# A nanobody against a Streptococcus acylneuraminate cytidylyltransferase family protein

Target sequence, possibly one domain of the protein: MRVAIIPMRSGSKGVPHKNIRMIGGKPLACYTIDLALECQLFDEIVISTDSENYISLLTSYYRDKLLYVKRPIDLATDTSTMVETILHVFSERRYSLDTNFIAFQVTSPLRSVSFIRDFSNSWSDKYDACITVKPFDRNLSLVAPLLQNGLFHLPKLDNTKTNRQSQGMIYYPDGSMWMSTVGKFMKNQSFYTSTTFGYLSPEWSRYDVDTELDLFIVEQLMRRANESNRDRYSTNEQESNEIG

Starting nanobody (VHH): QVQLQESGGGLVQAGGSLRLSCTTSGFAAHTRGYSWFRQAPGEEREFVGAINNQVDDFYYADSVKGRFTISRDNAKNTFYLQMNSLKTEDTAVYYCAAKVYTMFFRFMEIVEDYWGQGTQVTVSS

Backbone model:
Amino acid sequence: MRVAIIPMRSGSKGVPHKNIRMIGGKPLACYTIDLALECQLFDEIVISTDSENYISLLTSYYRDKLLYVKRPIDLATDTSTMVETILHVFSERRYSLDTNFIAFQVTSPLRSVSFIRDFSNSWSDKYDACITVKPFDRNLSLVAPLLQNGLFHLPKLDNTKTNRQSQGMIYYPDGSMWMSTVGKFMKNQSFYTSTTFGYLSPEWSRYDVDTELDLFIVEQLMRRANESNRDRYSTNEQESNEIG
Amino acid sequence: QVQLQESGGGLVQAGGSLRLSCTTSGFAAHTRGYSWFRQAPGEEREFVGAINNQVDDFYYADSVKGRFTISRDNAKNTFYLQMNSLKTEDTAVYYCAAKVYTMFFRFMEIVEDYWGQGTQVTVSS
Repeated sequence: MRVAIIPMRSGSKGVPHKNIRMIGGKPLACYTIDLALECQLFDEIVISTDSENYISLLTSYYRDKLLYVKRPIDLATDTSTMVETILHVFSERRYSLDTNFIAFQVTSPLRSVSFIRDFSNSWSDKYDACITVKPFDRNLSLVAPLLQNGLFHLPKLDNTKTNRQSQGMIYYPDGSMWMSTVGKFMKNQSFYTSTTFGYLSPEWSRYDVDTELDLFIVEQLMRRANESNRDRYSTNEQESNEIG
Repeated sequence: QVQLQESGGGLVQAGGSLRLSCTTSGFAAHTRGYSWFRQAPGEEREFVGAINNQVDDFYYADSVKGRFTISRDNAKNTFYLQMNSLKTEDTAVYYCAAKVYTMFFRFMEIVEDYWGQGTQVTVSS
């Protein structure tokens, strides 16, 4: 049994009502939900939300295809984490401990069916969790806070760290998908253990929506992908179009 | 800082019961949950059971399921491990641990385990 878990908190600071913001003709969250349905990997698709309005909206689009878990207000705050959201779904749904789950952030809308399927196939019982990652293309030795007085103090460089061996490829979680089993997750209460597997996201899928600028960028990427799809469909229609 | 102190360990005969207490102090709002672990001589620490502070549900290792129960007393800031139907293989030092998140940014977090000193439980045949 495999379950998709899609958190959709109504509060957001960067983009007001981000999860339901219209992008490319449909709500942001619907890109993720549509793919979860299309990939046919999940016995259940669970929406965890604090918002009756989101439930009403998604019910109008999806009817009975989704399951809803209403999140208590104290689990929908700025300090609420993905971990507590997932554990709450388990406490309401009472899945078997061997149930596999994938949690999705709707703010990574540029996925494909093959990406989700390949990620799901990376699971092995030897892992506590699988997560999606992307390359970090900056040198960590050149990162420092910008102080309130405007000063920028680079850490003192260790010459042995700036010589070749210290700067191999590094990666970080891209916030797209997380996978585990119910039992392992209830025990660990984290996706990050010594046996967490990192799945490298496809380059196209590595965009995350946090700000209005991110939203604009992702919308432009969707428009270009849609233009390429229309061009392919237009070419196919021209090849099969008969004057009748 | 989160500080933990176990109590209630001791000697008990097989088939008997014992209740361990874990009293916590410090920044409870940053504490995700609590766990009980045990360690027999010459063995690695073994998970016993866990509770999350915000989700009212409990998880137990298969070896203790149905015999051990975790509970809490909100007024005393104390968590308990009730151990029933004890067996000689339950003999170990029992540790209370707290999972404290020390960094949270968007969907990423750093979680650290803080440990009590341990309390000895000895089950005689």

## The site

Residues are numbered sequentially along each chain, not by an antibody scheme. The binder's CDR1 and CDR2 loops face the target helix around V83, E84 and L87, and the stretch from G183 to Q189. CDR3 reaches target P173, W178 and D210.

All structures and binding changes here are computed, not measured in the lab. Each trial starts from the best design so far, and its replacements carry forward only where stated.

## CDR3 near target D210

Trial 1 makes Y101I/R106K/E109D. Binder Y101 grazes target T79, R106 forms salt bridges with D208 and D210, and E109 brushes T81, V83 and Y192. If you make these replacements, predicted binding goes up sharply, and the variant becomes the best design so far.

I101 has no steady contact, K106 keeps only the D210 bridge, and D109 remains peripheral. Binder M108 gains contact with target Y192. The smaller side chains may help CDR3 settle, but no single replacement can take the credit.

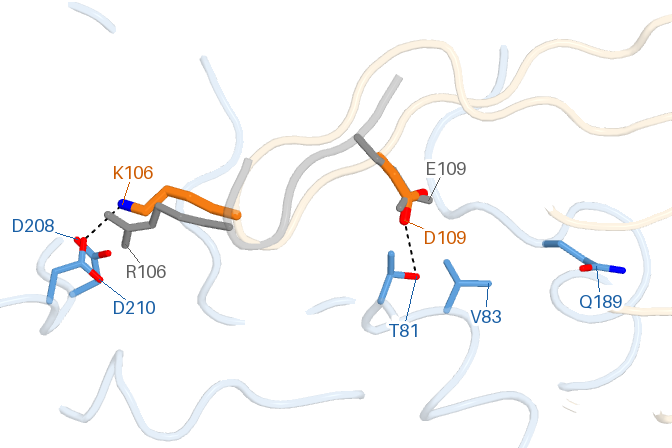
E109D and R106K, with old side chains in gray, new ones in orange and target residues including T81, D208 and D210 in blue. Here and below, any dashes link polar atoms that lie close in one sampled model; the text follows the consensus of the predictions, so the two can differ.

## Around target E84, M186 and Q189

Trial 2 makes D57A/Y59W/I110M. In CDR2, D57 touches target S91 and pairs with R94, while Y59 rests on M186. In CDR3, I110 meets target Y192. The combination greatly weakens predicted binding.

W59 still meets M186, but A57 and M110 have no steady partners. Binder R32 also loses its hydrogen bonds to target T81 and Q189, suggesting that the disturbance spreads to CDR1.

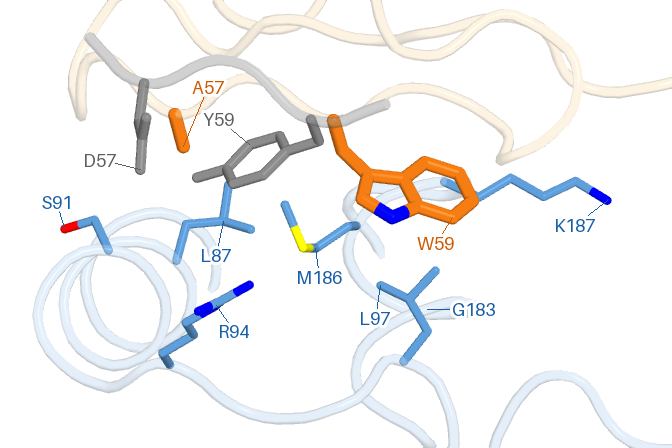
Y59W and D57A beside target S91, R94 and M186.

Trial 3 makes R32K/Q54R/K99R. In CDR1, R32 forms a salt bridge with target E84, lies against V83, and hydrogen-bonds to T81 and the Q189 backbone. Q54 in CDR2 touches target L75 and E84, and K99 in CDR3 bonds to the N188 backbone. This variant shows a large loss in predicted affinity.

It cannot be placed reliably on the target, so no contacts explain the loss.

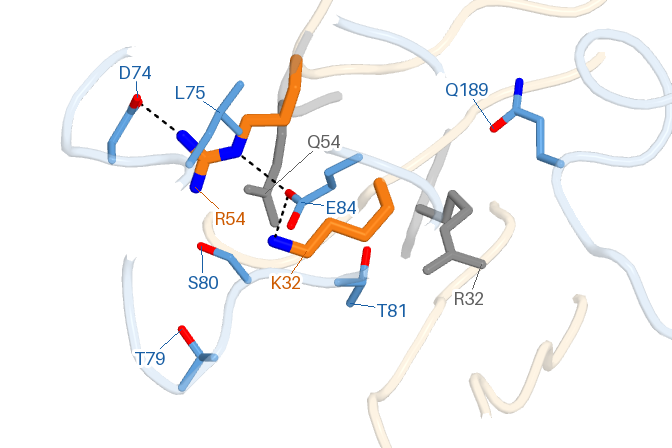
R32K and Q54R beside target L75, T81, E84 and Q189.

Trial 4 makes R32K/N52L/M108I. Alongside R32, binder N52 in CDR2 hydrogen-bonds to target E84 and Q189, while M108 in CDR3 contacts P173 and Y192. The computed verdict is a severely impaired binder.

The binding geometry is again uncertain. Leucine cannot supply asparagine's side-chain hydrogen bonds, though its share of the loss is unknown.

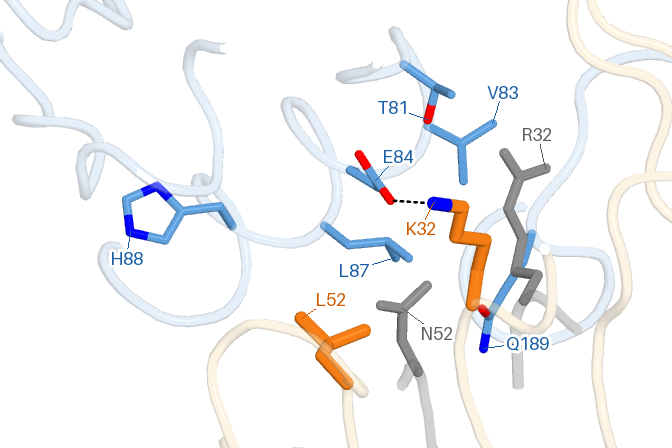
R32K and N52L beside target E84, L87 and Q189.

Trial 5 makes R32K alone, changing the residue that links target T81, E84 and Q189. There is reason to expect much weaker binding.

No dependable bound arrangement emerges. Lysine keeps the charge, so the likely missing feature is arginine's flat guanidinium group, which donates hydrogen bonds in several directions. This replacement could suffice to explain trials 3 and 4.

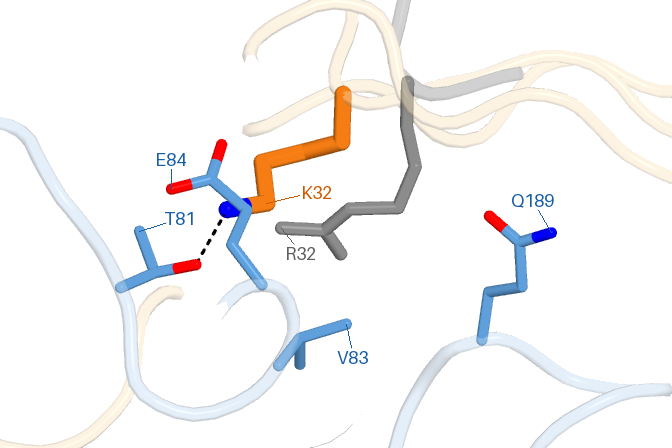
R32K beside target T81, V83, E84 and Q189.

Trial 6 makes A50I/Y59R/K99R. In CDR2, A50 grazes target M186 and Q189, and Y59 rests on M186. Binder K99 meets target N188 and Q189. With these introduced, predicted affinity falls steeply.

The modelled complex is too uncertain to show why, although isoleucine could crowd the space alanine occupies.

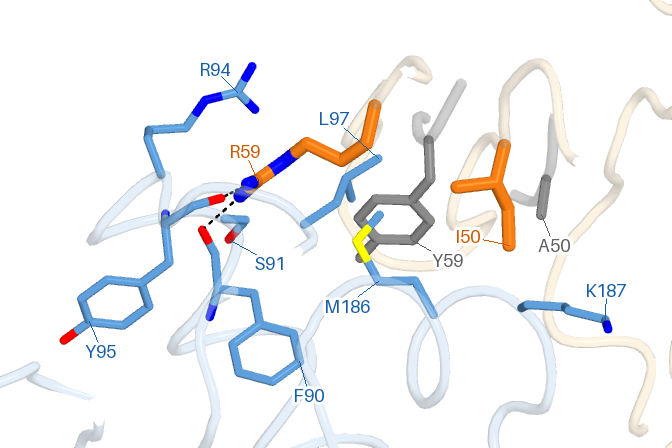
Y59R and A50I beside target L97, M186 and K187.

Trial 7 makes R32T/V55Y/F107Y. Binder R32 holds its polar network, V55 in CDR2 lies against target E84, L87 and H88, and F107 in CDR3 contacts Q105, P173 to G175, and W178. If you make these replacements, predicted binding goes down.

T32 touches V83 and bonds to Q189 but loses T81 and E84. Y55 meets target L87, H88 and S91, and Y107 meets M82, Q105 and W178. Binder N52 loses its hydrogen bonds too, so a thinner network around E84 is a plausible cause.

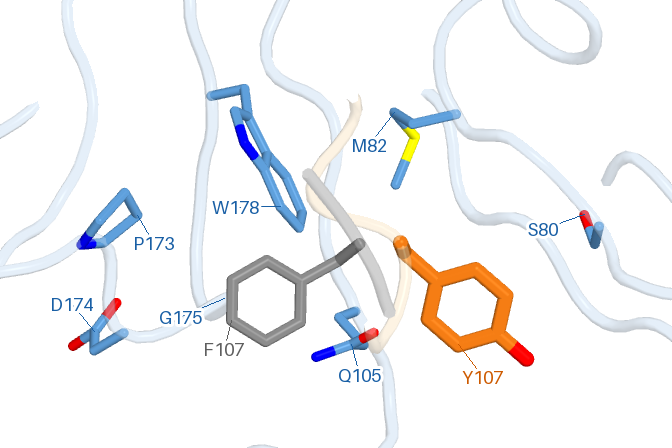
F107Y beside target M82, Q105, P173 and W178.

## CDR2 along the target helix

Trial 8 makes D57S, changing the aspartate that touches target S91 and pairs with R94. The replacement improves predicted binding and joins those from trial 1 in the best design so far.

S57 only brushes target L87 and M186. However, the binder's I51 backbone gains a hydrogen bond to target Q189, and F104 gains contact with T79, while contacts with target D174 and Y192 are lost. A small, neutral side chain may let CDR2 sit better, outweighing the lost salt bridge.

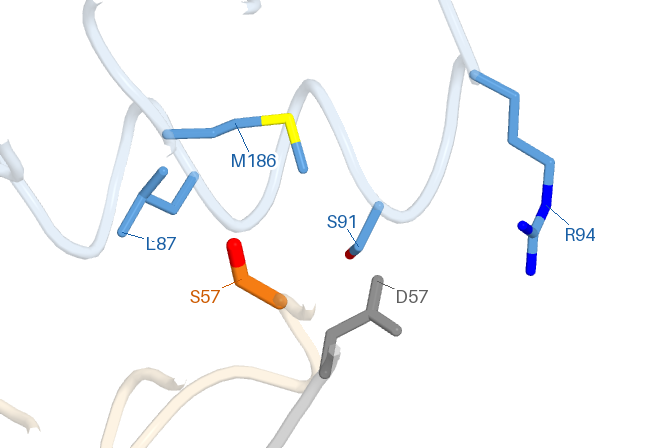
D57S beside target L87, S91, R94 and M186.

Trial 9 makes N52I/F58T/K99R. Binder N52 bonds to target E84 and Q189, F58 grazes M186, and K99 rests on N188. The variant shows a large predicted affinity loss.

I52 lies against target L87, M186 and Q189 without hydrogen bonding, T58 stays marginal, and the I51 backbone bond disappears. R99 bonds to the backbones of target K187 and N188, which apparently cannot make up for the polar contacts lost in CDR2.

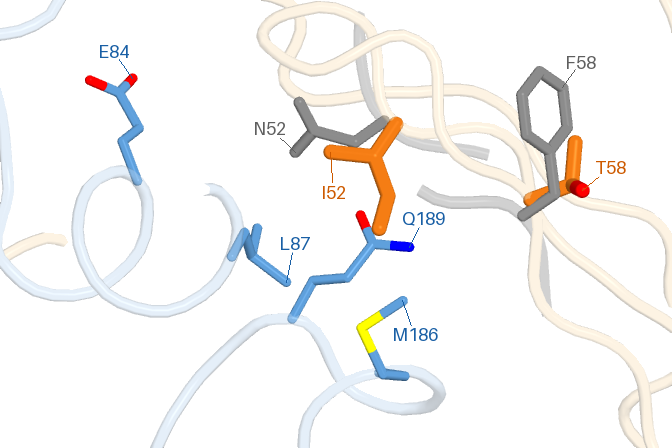
N52I and F58T beside target E84, L87, M186 and Q189.

## The target's W178 patch and the CDR2 contacts

Trial 10 makes F107G, removing a ring that now contacts target G175 and W178. The computed verdict is a roughly equivalent binder.

G107 only skims target T81 and M82, while binder D109 gains contact with T81. The ring seems to contribute little, or the loop compensates for its absence.

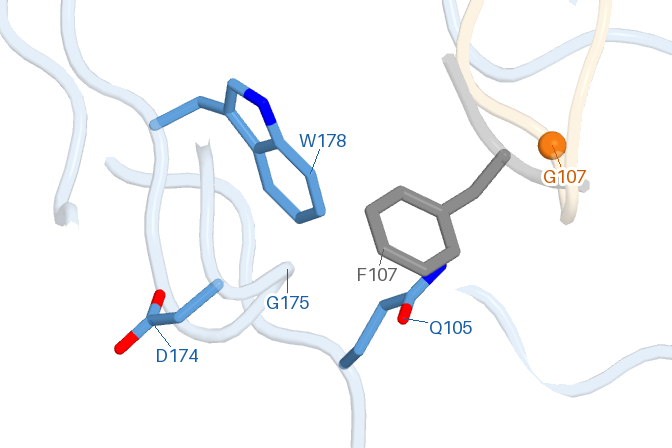
F107G beside target Q105, D174, G175 and W178.

Trial 11 makes I51Y/N52T/M108F. Binder I51 bonds to target Q189 through its backbone, N52 bonds to E84 and Q189, and M108 touches P173. There is reason to expect far weaker binding.

F108 keeps the P173 contact, but Y51 only grazes Q189 and T52 merely rests on L87. Binder R32 also loses its bond to target T81. The missing hydrogen bonds are the likely cost.

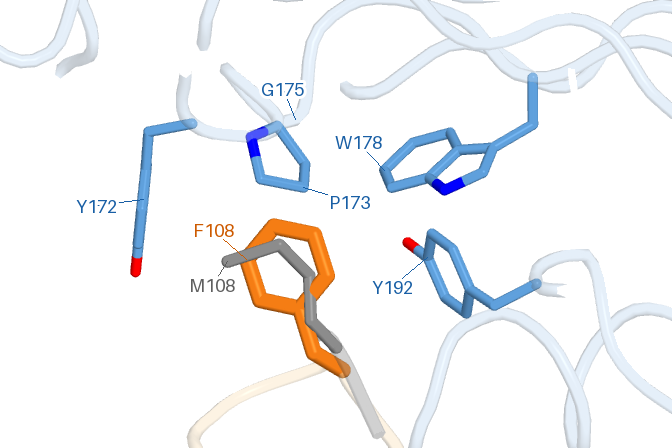
M108F beside target P173, W178 and Y192.

Trial 12 makes A50N/F104S/F107M. Binder A50 lightly touches target M186, K187 and Q189. In CDR3, F104 covers target T79 and T81, and F107 meets G175 and W178. With these introduced, predicted affinity holds about steady.

N50 bonds to the M186 and K187 backbones, S104 has no steady partner, and M107 meets target M82. The new bonds may offset the lost aromatic contacts, the loss of R32's bond to Q189, and binder D109's approach to the like-charged target E84.

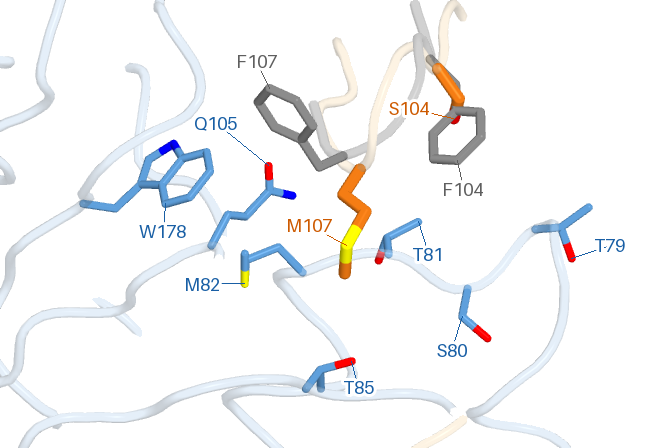
F107M and F104S beside target T79, T81, M82 and W178.

## CDR1 and CDR2 around target Q189

Trial 13 makes I51F/S57R/F58W. The binder's I51 backbone bonds to target Q189, S57 brushes L87 and M186, and F58 grazes M186. If you make these replacements, predicted binding goes down sharply.

R57 bonds to the target's S91 backbone and W58 stays marginal, but F51 loses the Q189 bond and R32 its T81 bond. The added bulk may shift both loops.

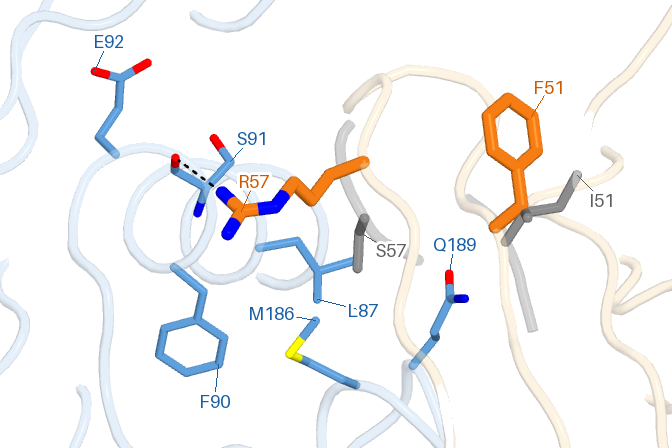
S57R and I51F beside target L87, S91, M186 and Q189.

Trial 14 makes R32K, now with S57 present. The arginine still links target T81, E84 and Q189 beforehand. The replacement greatly weakens predicted binding.

K32 retains only the contact with target V83, supporting the inference that charge alone is insufficient here.

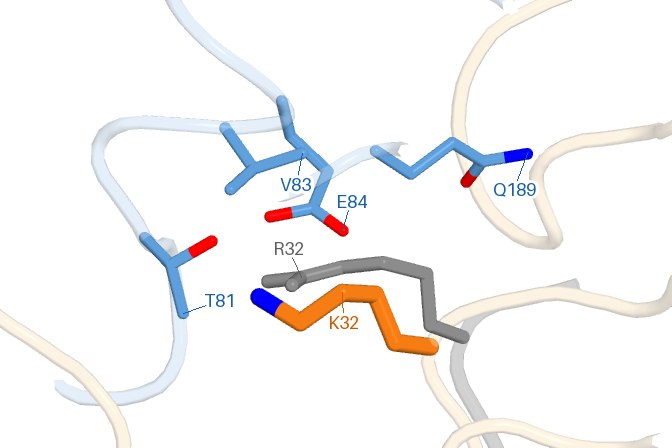
R32K beside target T81, V83, E84 and Q189.

Trial 15 makes A50L/Y59T/M108F. Binder A50 skims target M186, K187 and Q189, Y59 now spans L97, G183, M186 and K187, and M108 touches P173. The variant shows a large loss in predicted affinity.

L50 presses against Q189, which loses its bond to binder I51 and its packing with R32. T59 bonds to the M186 backbone but gives up L97 and G183, while F108 adds target Y192. Crowding at Q189 and loss of the tyrosine ring may both contribute.

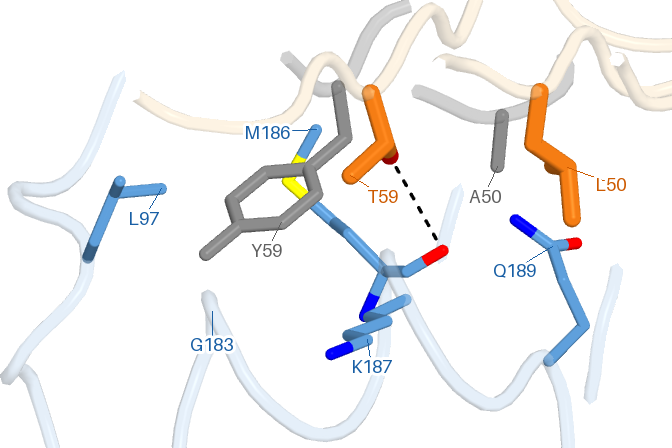
Y59T and A50L beside target L97, G183, M186, K187 and Q189.

## The whole interface

The best design overall is D57S/Y101I/R106K/E109D. It has a confidently modelled interface and is predicted to bind far better than the starting nanobody.

Final sequence: QVQLQESGGGLVQAGGSLRLSCTTSGFAAHTRGYSWFRQAPGEEREFVGAINNQVDSFYYADSVKGRFTISRDNAKNTFYLQMNSLKTEDTAVYYCAAKVITMFFKFMDIVEDYWGQGTQVTVSS

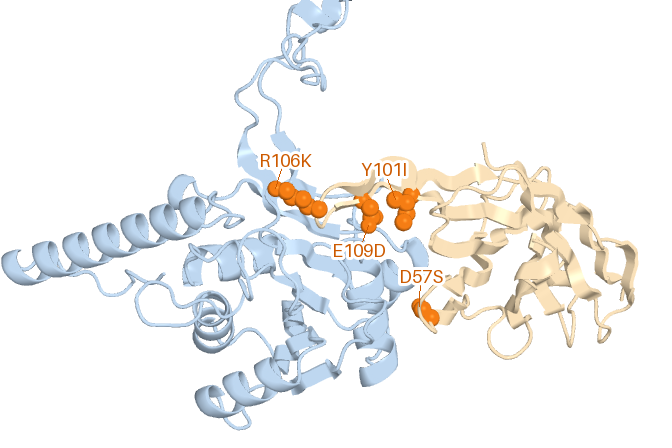
The final complex, with the target in pale blue, the binder in pale orange and the side chains of D57S/Y101I/R106K/E109D as orange spheres.

The predictions favor a polar network around target T81, E84 and Q189. Arginine at binder position 32 has the clearest support. N52 and the I51 backbone complete the network, while V55 and Y59 provide nonpolar and aromatic surface nearby, though these positions change only in combinations.

The predictions also favor a small, neutral serine at 57 and, as a set, I101, K106 and D109, with the lysine pairing with target D210. The ring at binder position 107 appears dispensable. They argue against lysine at 32 and, less certainly, against replacing N52 or Y59 or placing larger hydrophobic side chains at 50 and 51. In these models, extra contacts elsewhere do not improve a design that breaks up the network at E84 and Q189.